The surface covered by this nanobody lay on an ArsR family transcriptional regulator from Halobacteria. It consisted mainly of a helical face rich in charged side chains and the strands beside it.

Target sequence: MSEETDLSTVLAVLDDEYAREILTNTSIEPMSASTLSERCDASLPTIYRRLDRLEECHLVTEETELAPDGNHFSVYSANLDRLELSLEDGSFALELTYRDEDVADKFTRLWEGMR

Starting nanobody: QVQLQESGGGLVQPGGSLRLSCAASGFDFEDYPMSWVRQAPGEGREWVSRIKMFSSKTYYADSVKGRFTIARDNVKNTLYLLMDSLKSDDTAVYYCARMNLESEGPYSYDYWGQGTQVTVSS

The two are predicted to dock like this:
């Protein structure tokens, strides 16, 4: 079972204009924080904070290049495919669908879950 | 004044364990990613582990994966490195480092501690 992300946290992140701008840009192609800083006209600290909040909600994924000397370079990709919000039986229910699953990865996870 | 002070190093036998601590002050600790970096005698610096600020996502160098655990306590402003199954190759000075959020350059850390010595020998 995957850990469910809190509804209020997801809605608060998506209400943020920089977070949405990051998602739309990184849905087209992977981007570094530096590129996003330029694209969004925002400081690097602002971009890093939004990226980390998006990552906390699993709405972006990070790929990091690690050098032996400790140098790091990351690019980020939007991971949000679909958000469904339902009001049923007096309560809200949130369902998130993520993009980073492909058919092979999906089958592998289903297989491991059956074990 | 940003300050990072490591502690918890020492002499340990192979297969042993240690917990390193890094006390942080002079900045909003919870707003920064943090790393452990080590340097063995005569070697360059080797990145060990990183932990992010809000997500607390963790990253490990292949050489320590499965043996070391990075953690943070944002209430106590303290970074930890829990080291298990220590080997002689883990002998080094271990540094706590703060990520430089104003730069994406090759060296993205702007403040370092003084280091704590870890020695693994029989």
């Amino acid at each position: 079972m995957s850990e469910e992300t809190d509804l209020s946290t997801v809605l608060a992140v998506l209400d943020d204009e920089y977070a949405r701008e990051i998602l739309t840009n990184t849905s087209i192609e992977p981007m570094s924080a530096s590129t996003l800083s330029e694209r969004c006209d925002a400081s690097l600290p602002t971009i890093y904070r939004r990226l980390d909040r998006l990552e906390e909600c699993h709405l972006v994924t990070e790929e990091t290049e690690l050098a032996p000397d400790g140098n790091h370079f990351s690019v980020y990709s939007a991971n949000l495919d679909r958000l469904e919000l339902s009001l049923e039986d007096g309560s809200f229910a949130l369902e998130l669908t993520y993009r980073d699953e492909d058919v092979a990865d999906k089958f592998t996870r289903l297989w491991e879950g059956m074990r | 004044q940003v300050q990072l002070q490591e502690s918890g190093g020492g002499l340990v036998q192979p297969g042993g364990s240690l917990r390193l601590s890094c006390a942080a002050s002079g900045f909003d600790f919870e707003d920064y990613p943090m790393s452990w970096v080590r340097q063995a005698p005569g070697e360059g610096r080797e990145w060990v582990s990183r932990i992010k600020m809000f997500s607390s996502k963790t990253y490990y160098a292949d050489s320590v994966k499965g043996r070391f655990t990075i953690a943070r306590d944002n209430v106590k402003n303290t970074l930890y490195l829990l080291m298990d199954s220590l080997k002689s190759d883990d002998t080094a000075v271990y540094y706590c480092a703060r990520m430089n959020l104003e730069s994406e350059g090759p060296y993205s850390y702007d403040y370092w501690g003084q280091g704590t010595q870890v020695t693994v020998s029989s």

All structures and binding effects described here were predicted by computation, and none was measured. Residues are numbered sequentially along each chain, without an antibody numbering scheme. Each trial changed the nanobody's parent sequence, meaning the best design up to that point, and was compared with it.

## Trial 1

K57S, E104S and P106I together made a far better predicted binder, which became the parent sequence. In CDR2, S57 replaced a salt bridge to target E55 with a hydrogen bond. In CDR3, S104 gave up a hydrogen bond to target S34. Where proline had only grazed the target, I106 packed against target T64, H72 and F73 and bonded backbone to backbone with H72. Proline lacks an amide hydrogen, so its replacement may have enabled this pairing, although no change was tested alone.

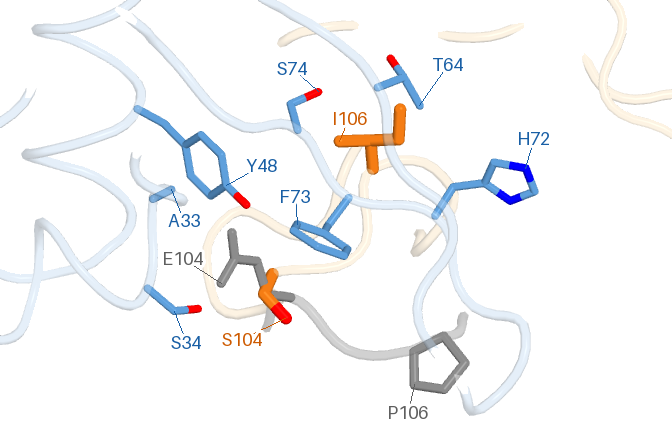
E104S and P106I are shown near target S34, H72 and F73, with old side chains gray, new ones orange and target residues blue. These views use one predicted model apiece and draw its polar contacts as dashes; the discussion ignores those that don't recur across predictions.

## Trial 2

Combining D31E, Y59R and E102F gave a far poorer predicted binder. In the parent sequence, the backbone of CDR1 residue D31 bonded to target R49, Y59 in CDR2 bonded to target E55 and E62, and E102 in CDR3 lay against target P45. The variant could not be placed reliably, leaving the cause unclear.

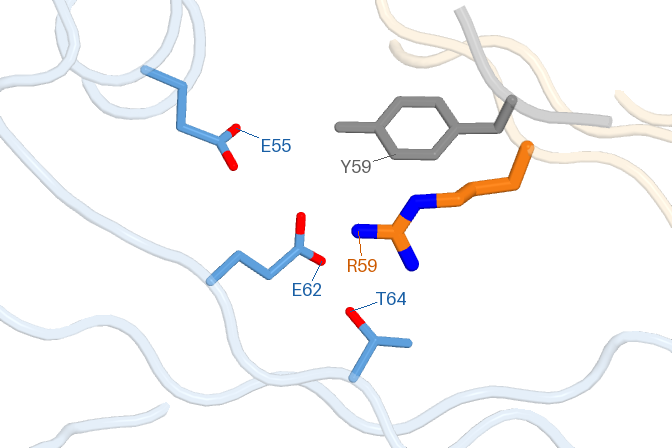
Y59R is shown with target E55, E62 and T64.

## Trial 3

With M53Y, S57H and L101F, the nanobody was a far poorer predicted binder. M53 in CDR2 had rested on target Y48, R49 and D52, S57 had bonded to target E55, and L101 in CDR3 had covered target P45 and Y48. No dependable complex emerged, perhaps because three new rings crowded the helix.

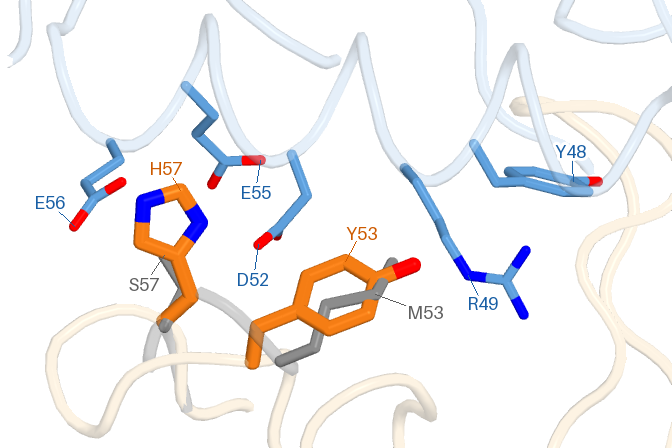
M53Y and S57H are overlaid on the parent pose near target Y48, D52 and E55.

## Trial 4

D31E, E102L and Y107V yielded a far poorer predicted binder. The original residues had contacted target R49, P45 and H72, respectively. Without a credible pose for the variant, the loss could not be traced to any one contact.

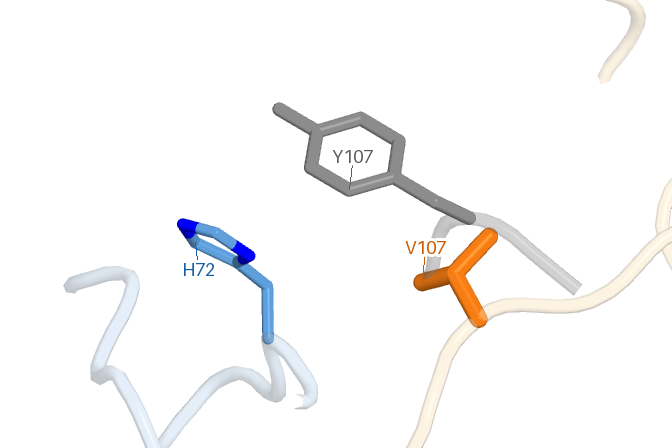
Y107V is overlaid on the parent pose beside target H72.

## Trial 5

S55E alone made a far poorer predicted binder. This CDR2 serine had hydrogen-bonded to target D52 through both backbone and side chain while touching target E55 and E56. The variant's placement was uncertain, but a longer, negative side chain would probably be crowded and repelled among these three acids.

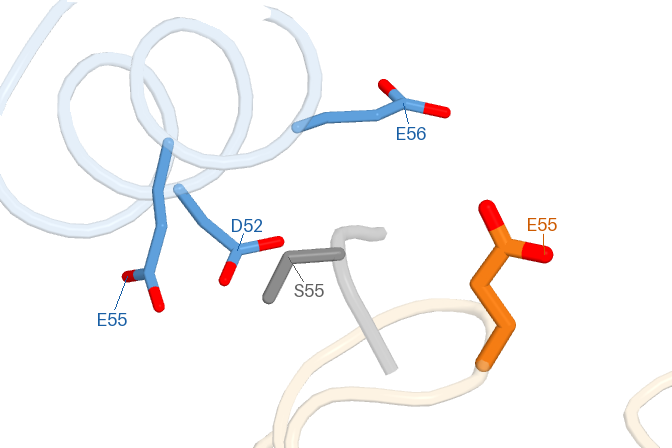
S55E is overlaid on the parent pose among target D52, E55 and E56.

## Trial 6

G105Y produced a better predicted binder and was carried forward. The CDR3 glycine had only brushed target Y48 and H72, whereas tyrosine lay against target N71 and hydrogen-bonded to target D69. A ring with a polar tip apparently extended the interface to this target loop.

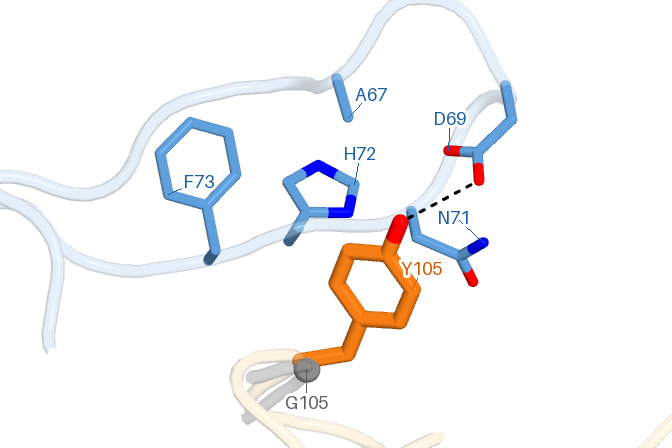
G105Y is shown with target D69, N71 and H72.

## Trial 7

S55G, L101P and S104D resulted in a far poorer predicted binder. G55 lost both bonds to target D52, and P101 kept target P45 but no longer reached Y48. The nanobody's F54 and S57 also lost hydrogen bonds to the helix. New bonds from D104 to target A33 and S34 seemingly could not compensate.

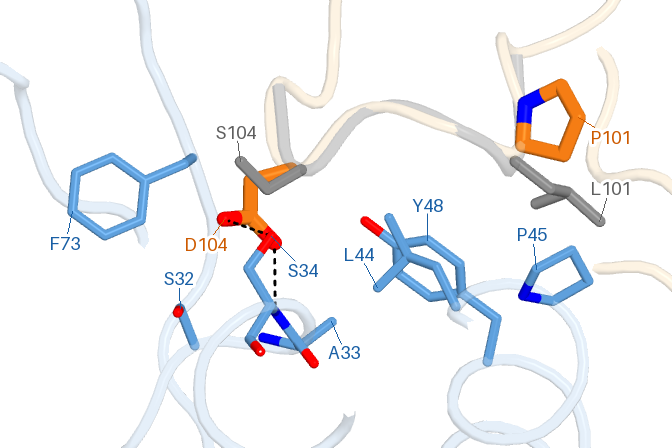
S104D and L101P are shown with target A33, S34, P45 and Y48.

## Trial 8

The variant carrying D31Y, F54L and E102K was a far poorer predicted binder. In CDR2, L54 kept the backbone bond to target D52 but lost the ring's packing against target R49, D52 and R53. K102 lost contact with target P45, and Y31 found no stable partner where aspartate had grazed target R49. Reduced packing along the helix was a plausible cause.

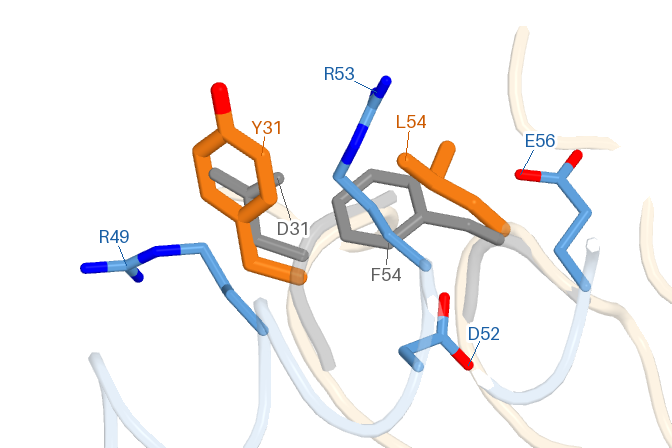
F54L and D31Y are shown with target R49, D52 and R53.

## Trial 9

On its own, M53F gave a far poorer predicted binder. Like methionine, phenylalanine packed against target Y48, R49 and D52, and it added a backbone bond to D52. However, the nanobody's S55 lost both of its bonds to that aspartate. The rigid ring may have shifted CDR2, at a cost that new contacts elsewhere did not repay.

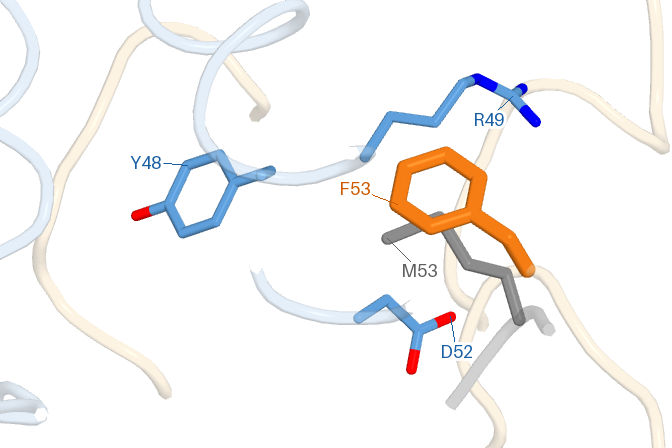
M53F is shown with target Y48, R49 and D52.

## Trial 10

M53Y, Y59K and L101H led to a far poorer predicted binder. They replaced two side chains that packed around target Y48 and one that bonded to target E55 and E62. No trustworthy pose showed what the replacements did.

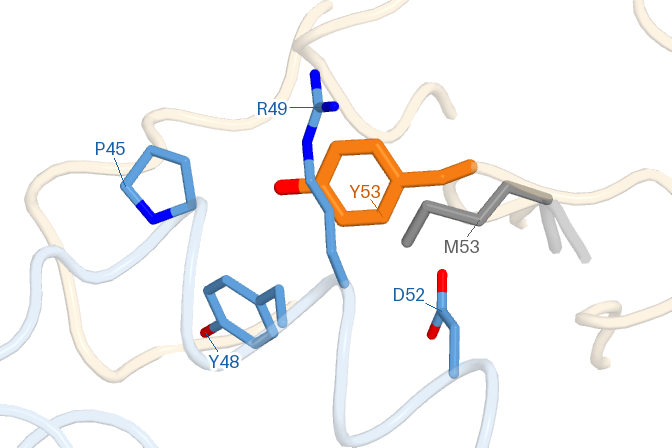
M53Y is shown with target P45, Y48, R49 and D52.

## Trial 11

Together, D31G, F54W and Y59G gave a better predicted binder and a new parent sequence. G31 formed a backbone bond to target R49, which aspartate had only skimmed. W54 retained phenylalanine's contacts with target R49, D52 and R53, and its broader ring may have suited the two arginines. G59 gave up the bonds to target E55 and E62, suggesting that they were dispensable. The credit could not be divided among the three changes.

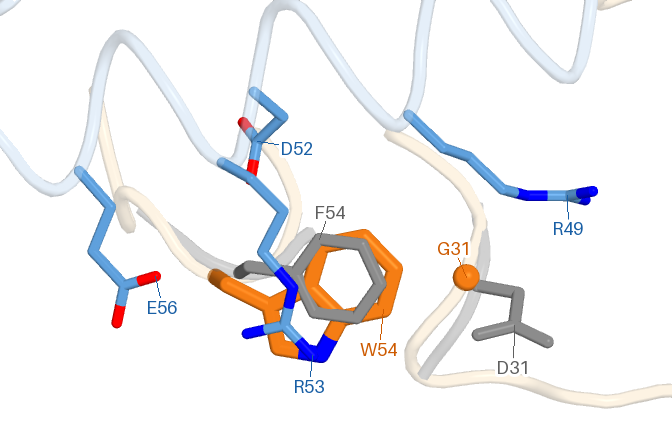
F54W and D31G are shown with target R49, D52 and R53.

## Trial 12

Y105R left the nanobody a poorer predicted binder. Arginine still lay against target N71 but lost the hydrogen bond to target D69, despite its complementary charge. Tyrosine's geometry apparently mattered more than charge here.

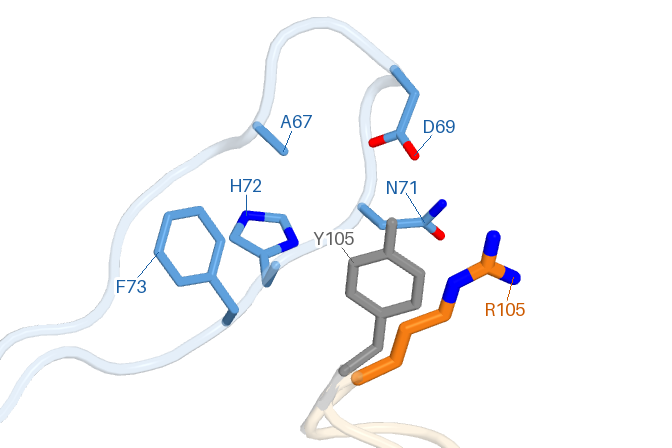
Y105R is shown with target D69 and N71.

## Trial 13

S103T made a comparable predicted binder and was not retained. Both residues bonded to target Y48 through the CDR3 backbone, which may explain why an added methyl group mattered little. A new bond from the neighbouring S104 to target S34 brought no evident benefit.

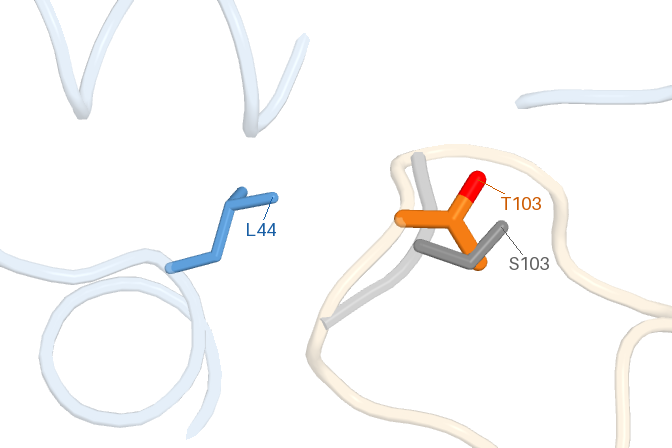
S103T is shown beside target L44.

## Trial 14

After M53R, S57Y and S103W, the design was a far poorer predicted binder. The parent residues had hydrogen-bonded to target D52, E55 and Y48, respectively. All three replacements were larger and may have obstructed the fit, but no reliable complex was available to confirm this.

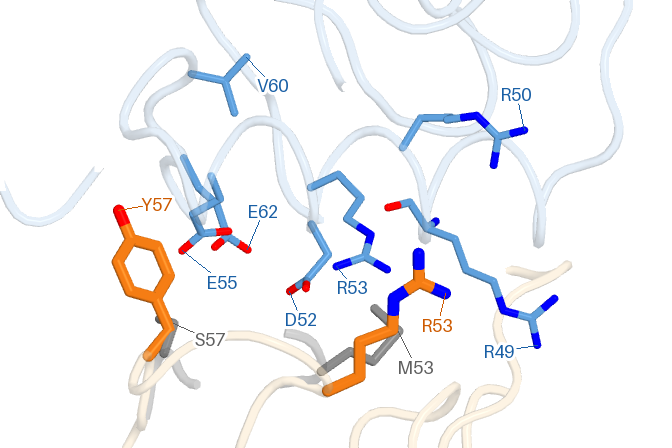
M53R and S57Y are overlaid on the parent pose near target R49, D52 and E55.

## Trial 15

Y107G gave a poorer predicted binder. The CDR3 tyrosine had leaned on target H72, whereas glycine made no lasting contact. Extra packing by the nanobody's Y105 and I106 appeared insufficient to replace the ring.

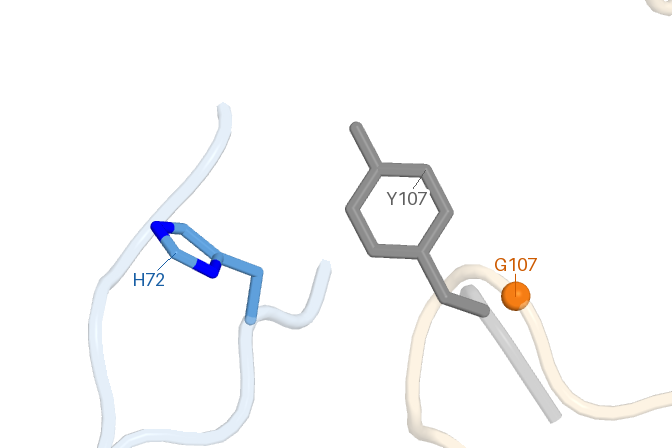
Y107G is shown beside target H72.

## Trial 16

The single change L101H produced a far poorer predicted binder. Leucine had covered target P45 and Y48, and the variant had no well-defined pose. A polar imidazole was probably a poor match for this hydrophobic patch.

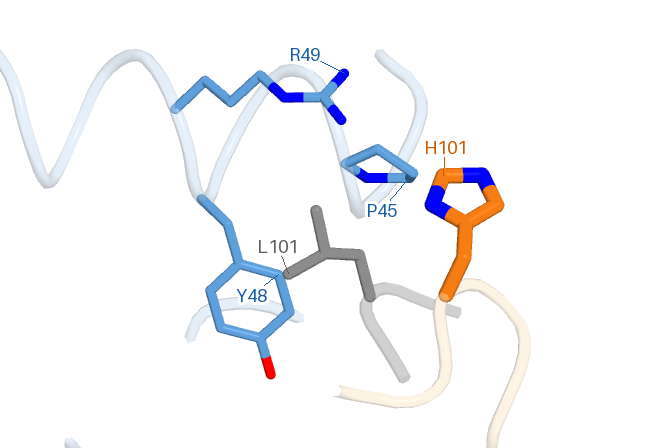
L101H is overlaid on the parent pose near target P45, Y48 and R49.

## The best design

The variant from trial 11 ranked highest and was a far better predicted binder than the starting nanobody. It carried D31G, F54W, K57S, Y59G, E104S, G105Y and P106I.

Final sequence: QVQLQESGGGLVQPGGSLRLSCAASGFDFEGYPMSWVRQAPGEGREWVSRIKMWSSSTGYADSVKGRFTIARDNVKNTLYLLMDSLKSDDTAVYYCARMNLESSYIYSYDYWGQGTQVTVSS

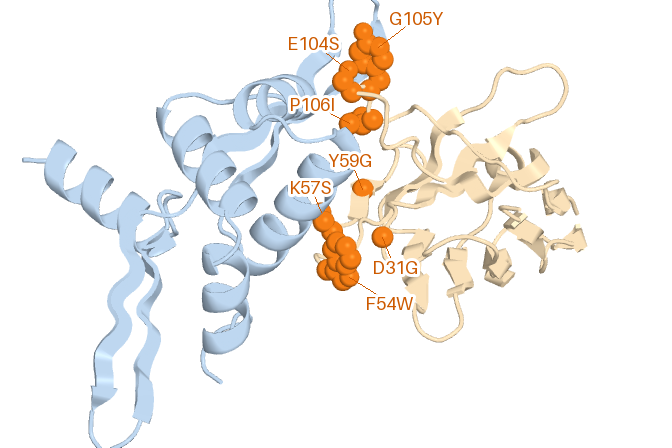
The final complex is shown with the target pale blue, the nanobody pale orange and side chains that differ from the start as orange spheres.

## What the target favored

Against the helix, the predictions favored a CDR2 fitted closely around target D52, with flexible methionine at nanobody position 53, a broad aromatic ring at 54 and a small hydrogen-bonding serine at 55. Alongside them, K52 formed salt bridges with target E55 and E62, and S57 bonded to target E55.

In CDR3, they favored leucine at 101 over target P45 and Y48, and tyrosine at 105 reaching target D69. The best design also set isoleucine at 106 against target H72 and F73, with its backbone paired to the strand, and tyrosine at 107 against target H72.

Single changes argued most clearly against phenylalanine at 53, glutamate at 55 and histidine at 101, and less strongly against arginine at 105 and glycine at 107. Variants that gained contacts elsewhere while losing the bonds from S55 to target D52 were far poorer predicted binders.